The target is a bacterial plasmid stabilization protein: MNRSFRPEPEASVELEHAALWYEHERPGLGAEFLDAIDATLDRIAQWPDAAPRVGGLPSDVPARRAPVSGFPYHIAYLVMPAAIRILAFAHDNREPGYWFSRVKG

The starting binder is a nanobody, numbered sequentially along its chain: QVQLVESGGGLVQAGGSLRLSCAASGISLSRYVLAWYRQDPGKQRALVARIISRRIAVYDDSVKGRFTISRDNAKNTVHLQMNSLKPEDTAVYYCNAQKLPSTEEYWGQGTQVTVSS

The two are predicted to dock like this:
């Protein structure tokens, strides 16, 4: 069935901040970034198990990370029966695992 | 010269629905982050819903599952579908457009929503 995306509050802040940063670098680039994010989310919805697992989490927390084409970002997410939780819109250079606490809230 | 004009407010019984519309002139909404806010008397405006991207919208917890924000770039409008209305939803609702990356933003004049028990 069709799963909804449920972004964590911190992930929503990350998304808006990144879009603002790219738009400041060049008019229109924030929109390009958001289009790339949406394309990645479309692929996650279609193939939720295709992206690699994130290491360093308990075995009962099967989070995955999907790269965002054209930008140094990835989407960390966790598949639930009726929803896909978005744990982070993470810059590739951030310390790995900085978002791990978002798994439990 | 920028103008946001809300419509669709009014009086409705609890459990009913309203569809708020906001039409823009002088700007293209496709370049803006779009939101609906509400204001109770004597309080600050509070976020109800915001569109960040085609796939990501955020909602206040009190309206999740009942309200849906949507954008129509061809008509240069943003909408708020309000279902299962409760008396607590009574407020003035404002359309908001904020241009990235600035603090520049535009507000409509507001539309009253009143939900009777």
């Amino acid at each position: 069935m069709n799963r909804s995306f449920r972004p964590e509050p911190e992930a929503s802040v990350e998304l808006e901040h990144a879009a603002l940063w790219y738009e400041h670098e060049r008019p229109g680039l924030g929109a390009e970034f958001l289009d790339a994010i949406d394309a990645t989310l479309d692929r996650i919805a279609q193939w939720p198990d295709a992206a690699p697992r994130v290491g360093g989490l308990p075995s009962d927390v099967p989070a995955r990370r999907a790269p965002v084409s054209g930008f140094p970002y990835h989407i960390a997410y966790l598949v639930m029966p009726a929803a896909i939780r978005i744990l982070a819109f993470a810059h590739d250079n951030r310390e790995p695992g900085y978002w791990f606490s978002r798994v439990k809230g | 010269q920028v103008q946001l004009v809300e419509s669709g407010g009014g009086l409705v019984q609890a459990g009913g629905s309203l569809r708020l519309s906001c039409a823009a002139s002088g700007i293209s909404l496709s370049r803006y982050v779009l939101a609906w806010y509400r204001q109770d008397p004597g309080k600050q405006r509070a976020l109800v819903a915001r569109i960040i991207s085609r796939r990501i919208a955020v909602y206040d917890d009190s309206v999740k599952g009942r309200f849906t924000i949507s954008r129509d770039n061809a008509k240069n409008t943003v909408h708020l579908q309000m279902n299962s209305l409760k008396p607590e939803d009574t407020a003035v609702y404002y359309c908001n457009a904020q241009k990235l990356p600035s603090t520049e933003e535009y507000w409509g004049q507001g539309t009253q929503v009143t939900v009777s028990s």

All structures and outcomes here are computed predictions, untested by experiment.

In the binder's CDR2 loop, Ser53 rests against the target's Leu34 and hydrogen-bonds to its Asp38. How does the S53T variant bind compared with the starting design?

Prediction: About equally well. Threonine keeps both interactions and adds packing against Asp38, apparently to little benefit. The starting sequence remains the working design, on which swaps are made until a variant outperforms it.

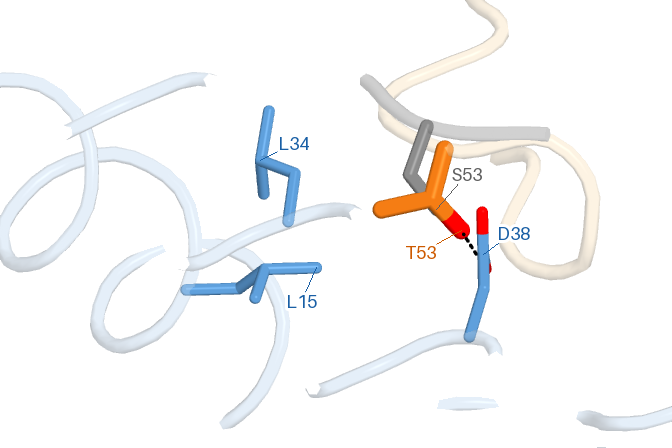
S53T beside the target's Leu34 and Asp38, with the old side chain gray, the new one orange and target residues blue. The close-ups each come from a single predicted structure, whose polar contacts are dashed; only those that persist from model to model count as bonds in the text.

CDR2's Ile52 contacts the target's Leu15 and Glu16, while Arg55 lies against Phe5, Asp38 and Leu41 and forms a salt bridge with Asp42. CDR3's Leu100 meets the target's Leu20 and Glu23. What do I52Q, R55N and L100M together do to the interaction?

Prediction: They loosen it greatly and are discarded. No reliable binding position emerges. Lost hydrophobic packing or charge pairing could be responsible, but the swaps cannot be separated.

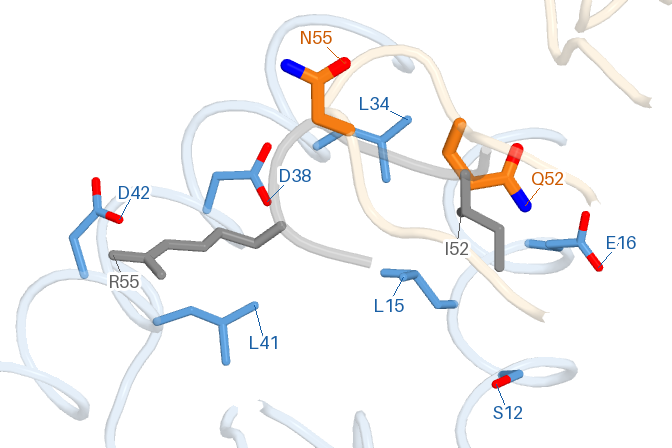
R55N and I52Q overlaid on the earlier pose, near the target's Leu15, Glu16 and Asp42.

CDR3's Pro101 sits against the target's Leu20 and Glu23, and Ser53 bonds to its Asp38. How do S53R and P101W affect recognition?

Prediction: Recognition suffers, so neither stays. Arg53 pairs with the target's Asp35, and Trp101 reaches its Ala19 and Gly30. However, the hydrogen bond from position 53 disappears, as does the binder's packing through Ile52 and between Arg55 and Asp38. The added bulk may unseat CDR2.

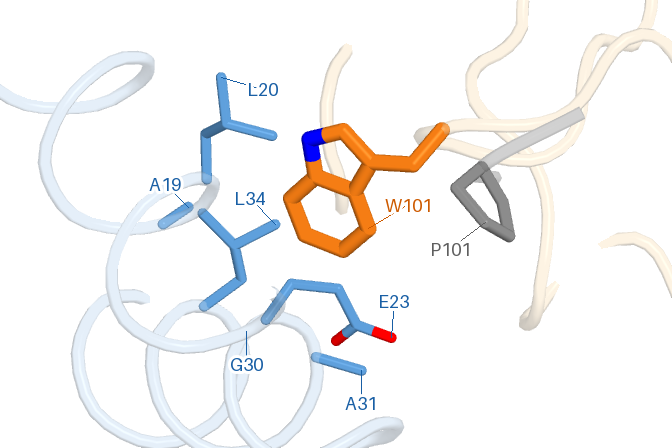
P101W near the target's Ala19, Leu20 and Glu23, with the old binder overlaid on the new pose.

Does S53D, replacing the hydroxyl that bonds to the target's Asp38, make a stronger partner?

Prediction: No, a far weaker one, which is dropped. The model cannot place it with confidence, probably because the new carboxylate and Asp38 repel each other.

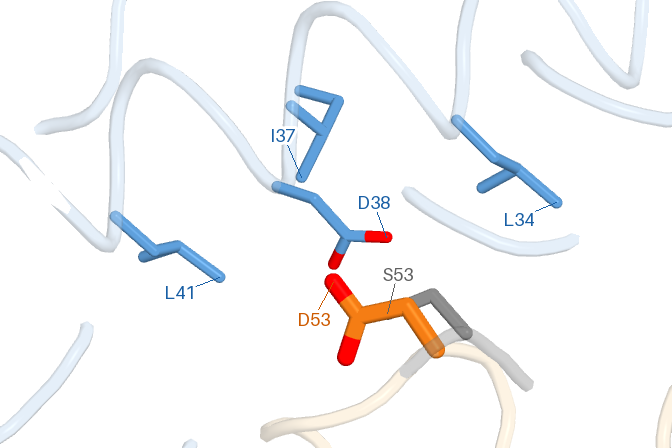
S53D beside the target's Leu34 and Asp38.

P101G removes the proline ring lying against the target's Leu20 and Glu23. Is binding increased, decreased or unchanged?

Prediction: Increased, and this becomes the working design. Glycine only grazes those residues, but the binder's neighbouring Leu100 now reaches the target's Gly30. A smaller, more flexible residue may let that leucine settle against the helices.

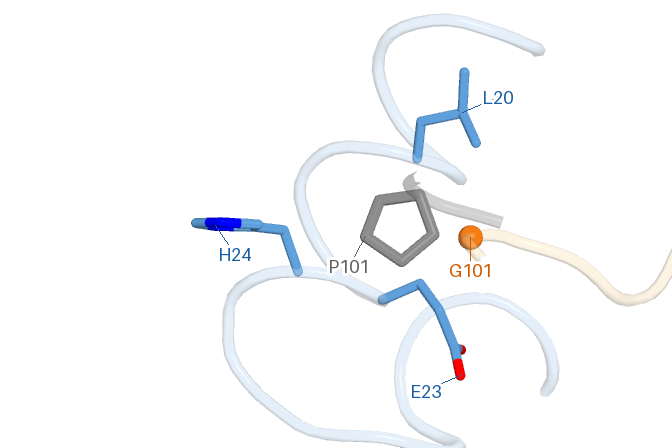
P101G near the target's Leu20, Glu23 and His24.

Arg55 pairs with the target's Asp42, CDR2's Ala57 skims its Pro7, and Leu100 contacts its Ala19, Glu23 and Gly30. Do R55N, A57P and L100F push affinity up or down?

Prediction: Sharply down, and all are rejected. Asn55 replaces the salt bridge with hydrogen bonds and packs less extensively, Pro57 stays peripheral, and Phe100 spreads to the target's Leu20 and Leu34. Reduced packing at 55, a constrained backbone or crowding could each contribute.

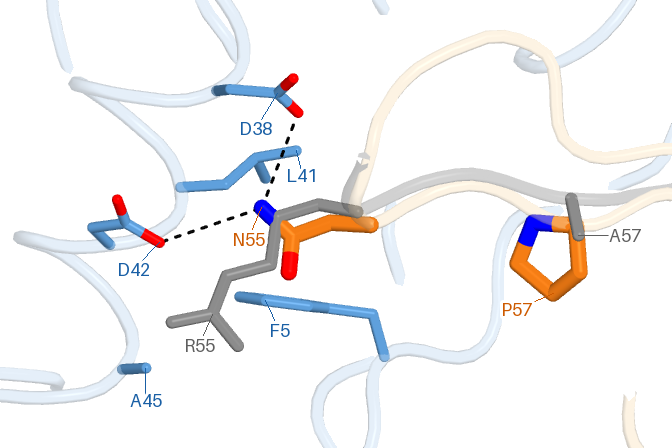
R55N and A57P, with the target's Phe5, Asp38, Leu41 and Asp42.

Next to Arg55 and its salt bridge, Ile56 nestles among the target's Leu15, Leu41 and Phe89. How does a variant with R55Y and I56F bind compared with the working design?

Prediction: More weakly, so it is set aside. Tyr55 hydrogen-bonds to the target's Asp42 but loses the backbone bond to Asp38, while Phe56 adds contact with Pro7. Two large rings may fit this hydrophobic patch awkwardly.

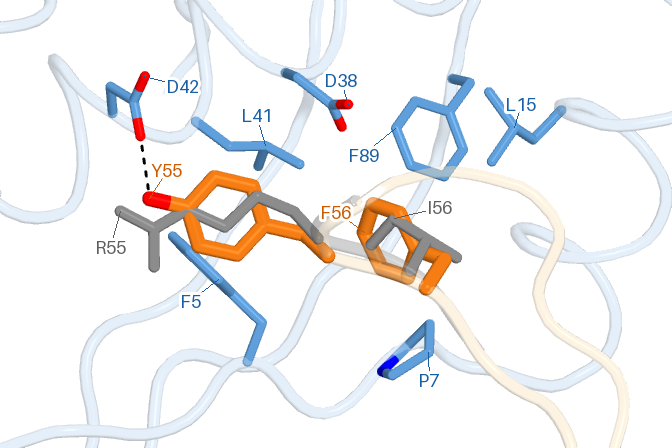
R55Y and I56F among the target's Phe5, Leu15, Leu41 and Phe89.

CDR2's Arg54 packs against the target's Asp38, makes a backbone hydrogen bond to it, and forms a salt bridge with Asp42. What does R54V do to the interaction?

Prediction: Nothing notable, and the working design stands. Valine keeps only the backbone bond, suggesting that this salt bridge contributes little.

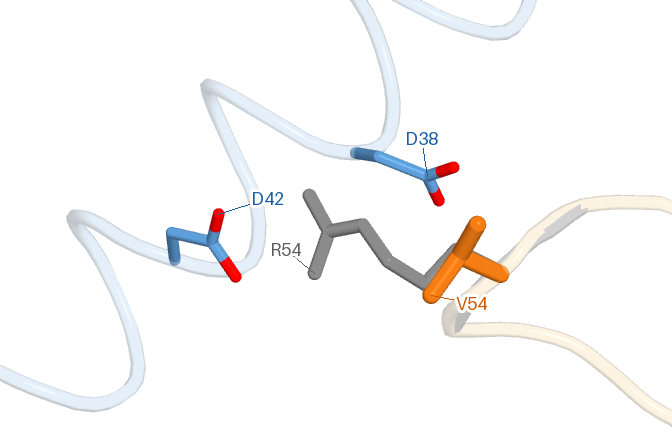
R54V beside the target's Asp38 and Asp42.

How does recognition respond to R54S, which puts a small polar residue in place of that arginine by the target's Asp38 and Asp42?

Prediction: It looks essentially the same, and Arg54 stays. Again only the backbone bond survives, so the main chain seems to matter most here.

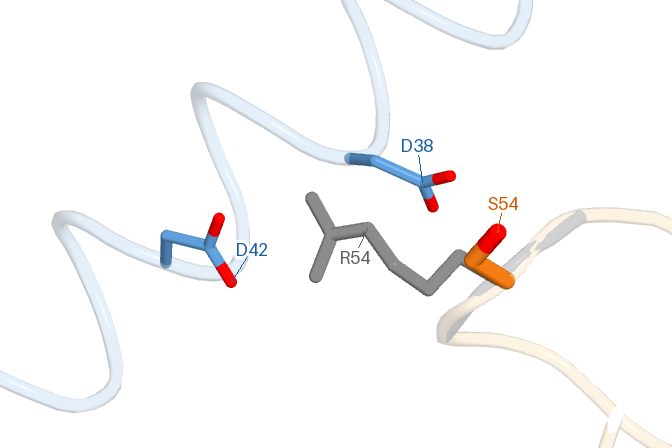
R54S beside the target's Asp38 and Asp42.

Ile56 touches the target's Leu15, Leu41 and Phe89. Does I56L give the target a stronger partner?

Prediction: No, an equivalent one, which is not adopted. Leucine loses Leu15 but holds the other two, so similar hydrophobic bulk appears sufficient.

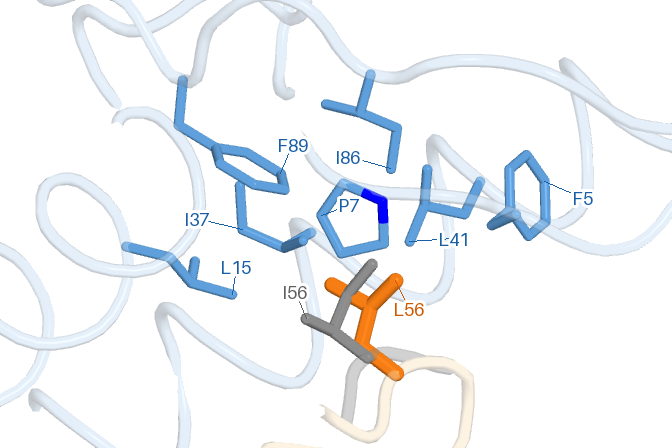
I56L among the target's Leu15, Leu41 and Phe89.

CDR2's Arg50 and Arg55 pair with the target's Glu16 and Asp42 respectively, while Gly101 brushes its Leu20 and Glu23. Do R50P, R55S and G101L increase binding, decrease it or leave it unchanged?

Prediction: They decrease it severely and are abandoned. No dependable pose is found. Two salt bridges are removed and proline may distort the backbone, though no single cause is established.

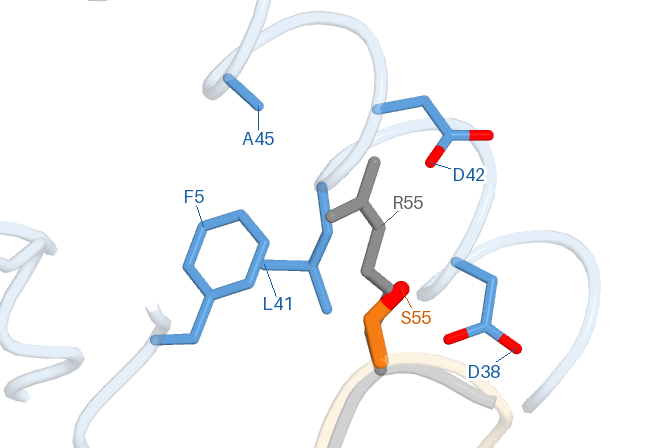
R55S near the target's Phe5, Asp38, Leu41 and Asp42.

Does S53R alone, replacing the serine that meets the target's Leu34 and Asp38, move affinity up or down?

Prediction: Down, so serine stays. Arginine again trades the Asp38 hydrogen bond for a salt bridge with the target's Asp35, and the binder's Ile52 loses contact with Leu15. The long side chain probably disturbs the loop's fit, and could account for the earlier setback alongside P101W.

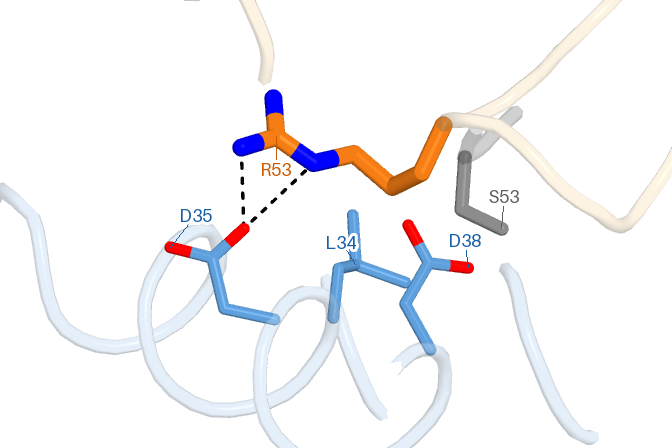
S53R beside the target's Leu34, Asp35 and Asp38.

CDR1's Val33 has no steady contact with the target, whereas Arg54 and Arg55 both engage its Asp38 and Asp42. How does a variant with V33I, R54V and R55H bind by comparison?

Prediction: More tightly, making it the working design. Ile33 packs against the target's Glu16, which Ile52 releases. His55 retains packing on Phe5, Asp38 and Leu41 and hydrogen-bonds to Asp42, and both Val54 and His55 keep their backbone bonds to Asp38. Since R54V alone changes little, the gain plausibly involves Ile33, His55 or both.

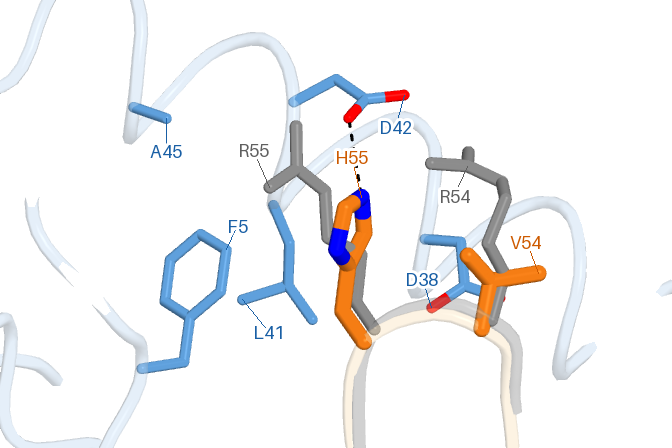
R55H and R54V near the target's Phe5, Asp38, Leu41 and Asp42.

CDR1's Arg31 forms a salt bridge with the target's Glu23, and CDR3's Glu104 makes no lasting contact. What do R31Y and E104I do to the interaction?

Prediction: They tighten it, and both join the working design. Tyr31 lies against the target's Ala31, while Ile104 still has no steady partner. The new packing may help, as might removing a negative charge from a binder facing an acidic surface, but neither swap is tested alone.

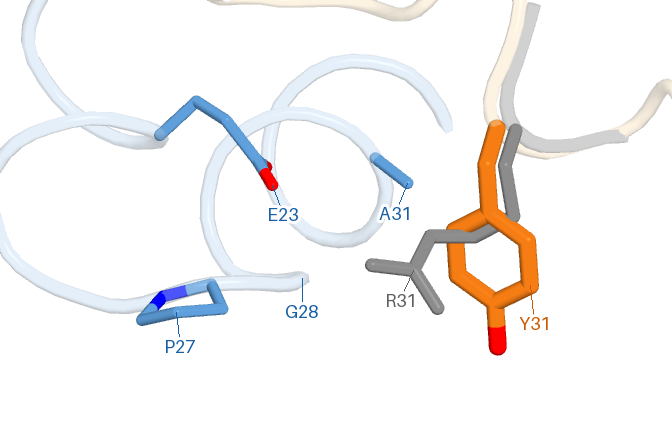
R31Y near the target's Glu23 and Ala31.

Val54 makes a backbone bond to the target's Asp38, CDR2's Val58 grazes its Ser12, and CDR3's Lys99 has no steady partner. How do V54T, V58T and K99P affect recognition?

Prediction: Recognition declines, and they are left behind. Thr54 adds a hydrogen bond to Asp38 and the other contacts look unchanged, which does not explain the loss. Proline might reshape CDR3 beside Leu100.

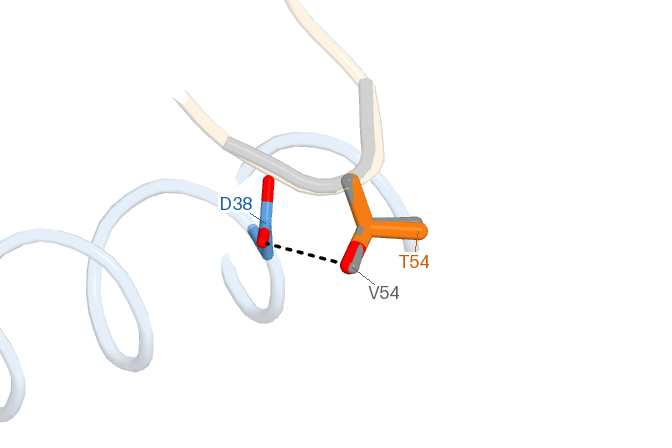
V54T beside the target's Asp38.

CDR1's Ser30 brushes the target's Ala31, Ser53 bonds to its Asp38, and Gly101 skims its Leu20 and Glu23. Do S30M, S53H and G101W make a stronger partner?

Prediction: No, a much weaker one, with no trustworthy pose, and it is discarded. Each swap enlarges a small residue close to the target, so crowding is plausible.

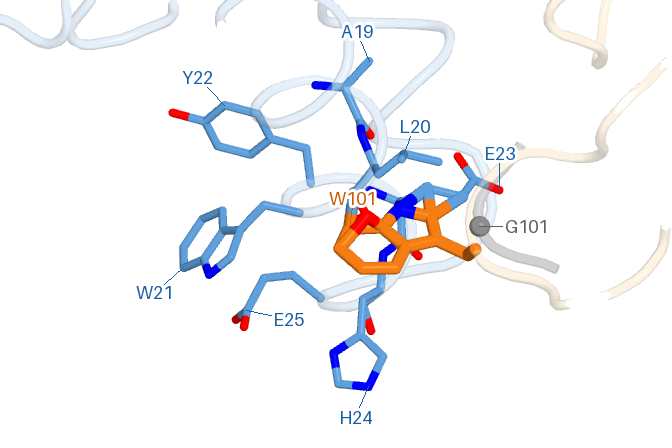
G101W near the target's Leu20, Glu23 and His24.

Leu100 lies against the target's Ala19, Leu20, Glu23 and Gly30. With L100N, is binding increased, decreased or unchanged?

Prediction: Greatly decreased, so leucine stays. Asparagine makes only glancing contact with the first three. Its polar amide probably cannot replace leucine's hydrophobic packing, which points to position 100 as an anchor.

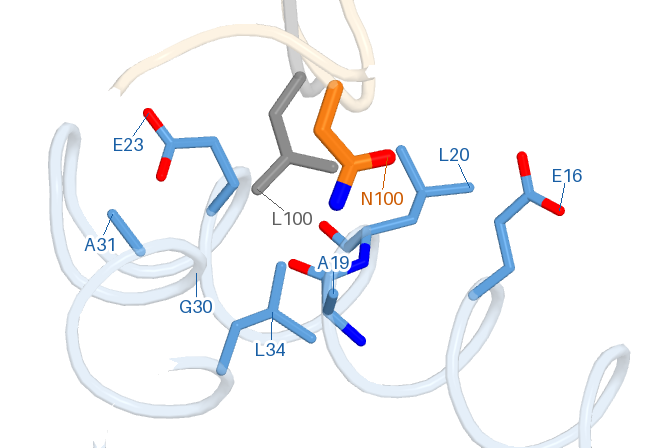
L100N among the target's Ala19, Leu20, Glu23 and Gly30.

Ser53 and His55 hydrogen-bond to the target's Asp38 and Asp42, and Leu100 covers the patch around its Ala19. Which way do S53M, H55N and L100M push affinity?

Prediction: Far down, and none is kept. The model finds no convincing placement. Methionine lacks serine's hydroxyl and asparagine offers less packing surface than histidine, but individual effects remain unresolved.

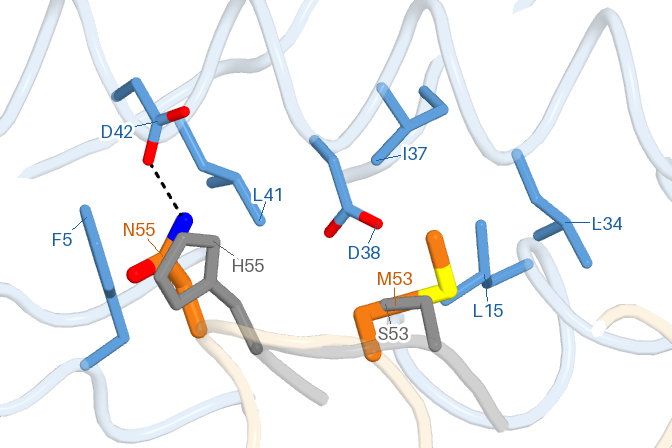
H55N and S53M near the target's Leu34, Asp38 and Asp42.

Val58 only just reaches the target's Ser12. How does the V58I variant bind compared with the working design?

Prediction: Much the same, so valine stays. Ile58 packs against Ser12 while the binder's Ile52 loses that contact, perhaps an even exchange.

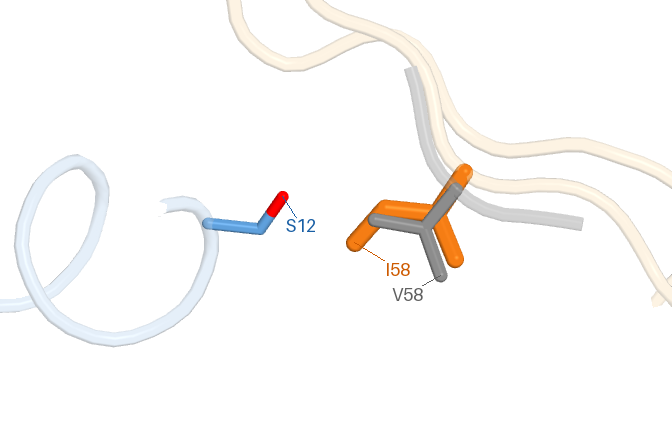
V58I beside the target's Ser12.

The best design overall carries R31Y, V33I, R54V, R55H, P101G and E104I, and is predicted to bind far better than the start, with a confidently modelled interface: QVQLVESGGGLVQAGGSLRLSCAASGISLSYYILAWYRQDPGKQRALVARIISVHIAVYDDSVKGRFTISRDNAKNTVHLQMNSLKPEDTAVYYCNAQKLGSTIEYWGQGTQVTVSS

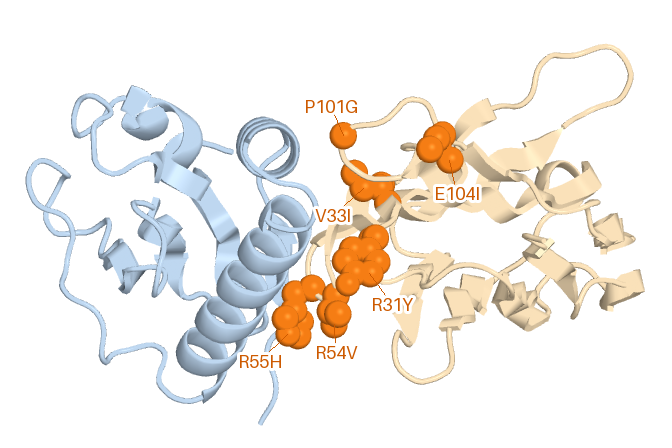
The final complex, with the target pale blue, the binder pale orange and changed side chains as orange spheres.

For this target, the predictions favor hydrophobic anchors in CDR2 and CDR3. Binder position 100 suits leucine, against the target's Ala19, Leu20, Glu23 and Gly30, with glycine beside it at 101. Position 56 takes isoleucine or leucine against the target's Leu41 and Phe89, supported by Ile52 on its Leu15 and Leu34.

Binder position 53 favors serine or threonine, bonded to the target's Asp38. Position 54 reaches Asp38 through its backbone and tolerates varied side chains. At 55, histidine or arginine packs on the target's Phe5 and Leu41 while engaging Asp42. The binder's Arg50 and Ile33 meet the target's Glu16, and Tyr31 covers its Ala31, though their separate contributions are untested.

The predictions argue against aspartate or arginine at 53 and asparagine at 100. Bulky residues at 101, and asparagine, serine or tyrosine at 55, are also suspect, although they appear only in combinations. Extra contacts and salt bridges seem to count for less than keeping the anchors well seated.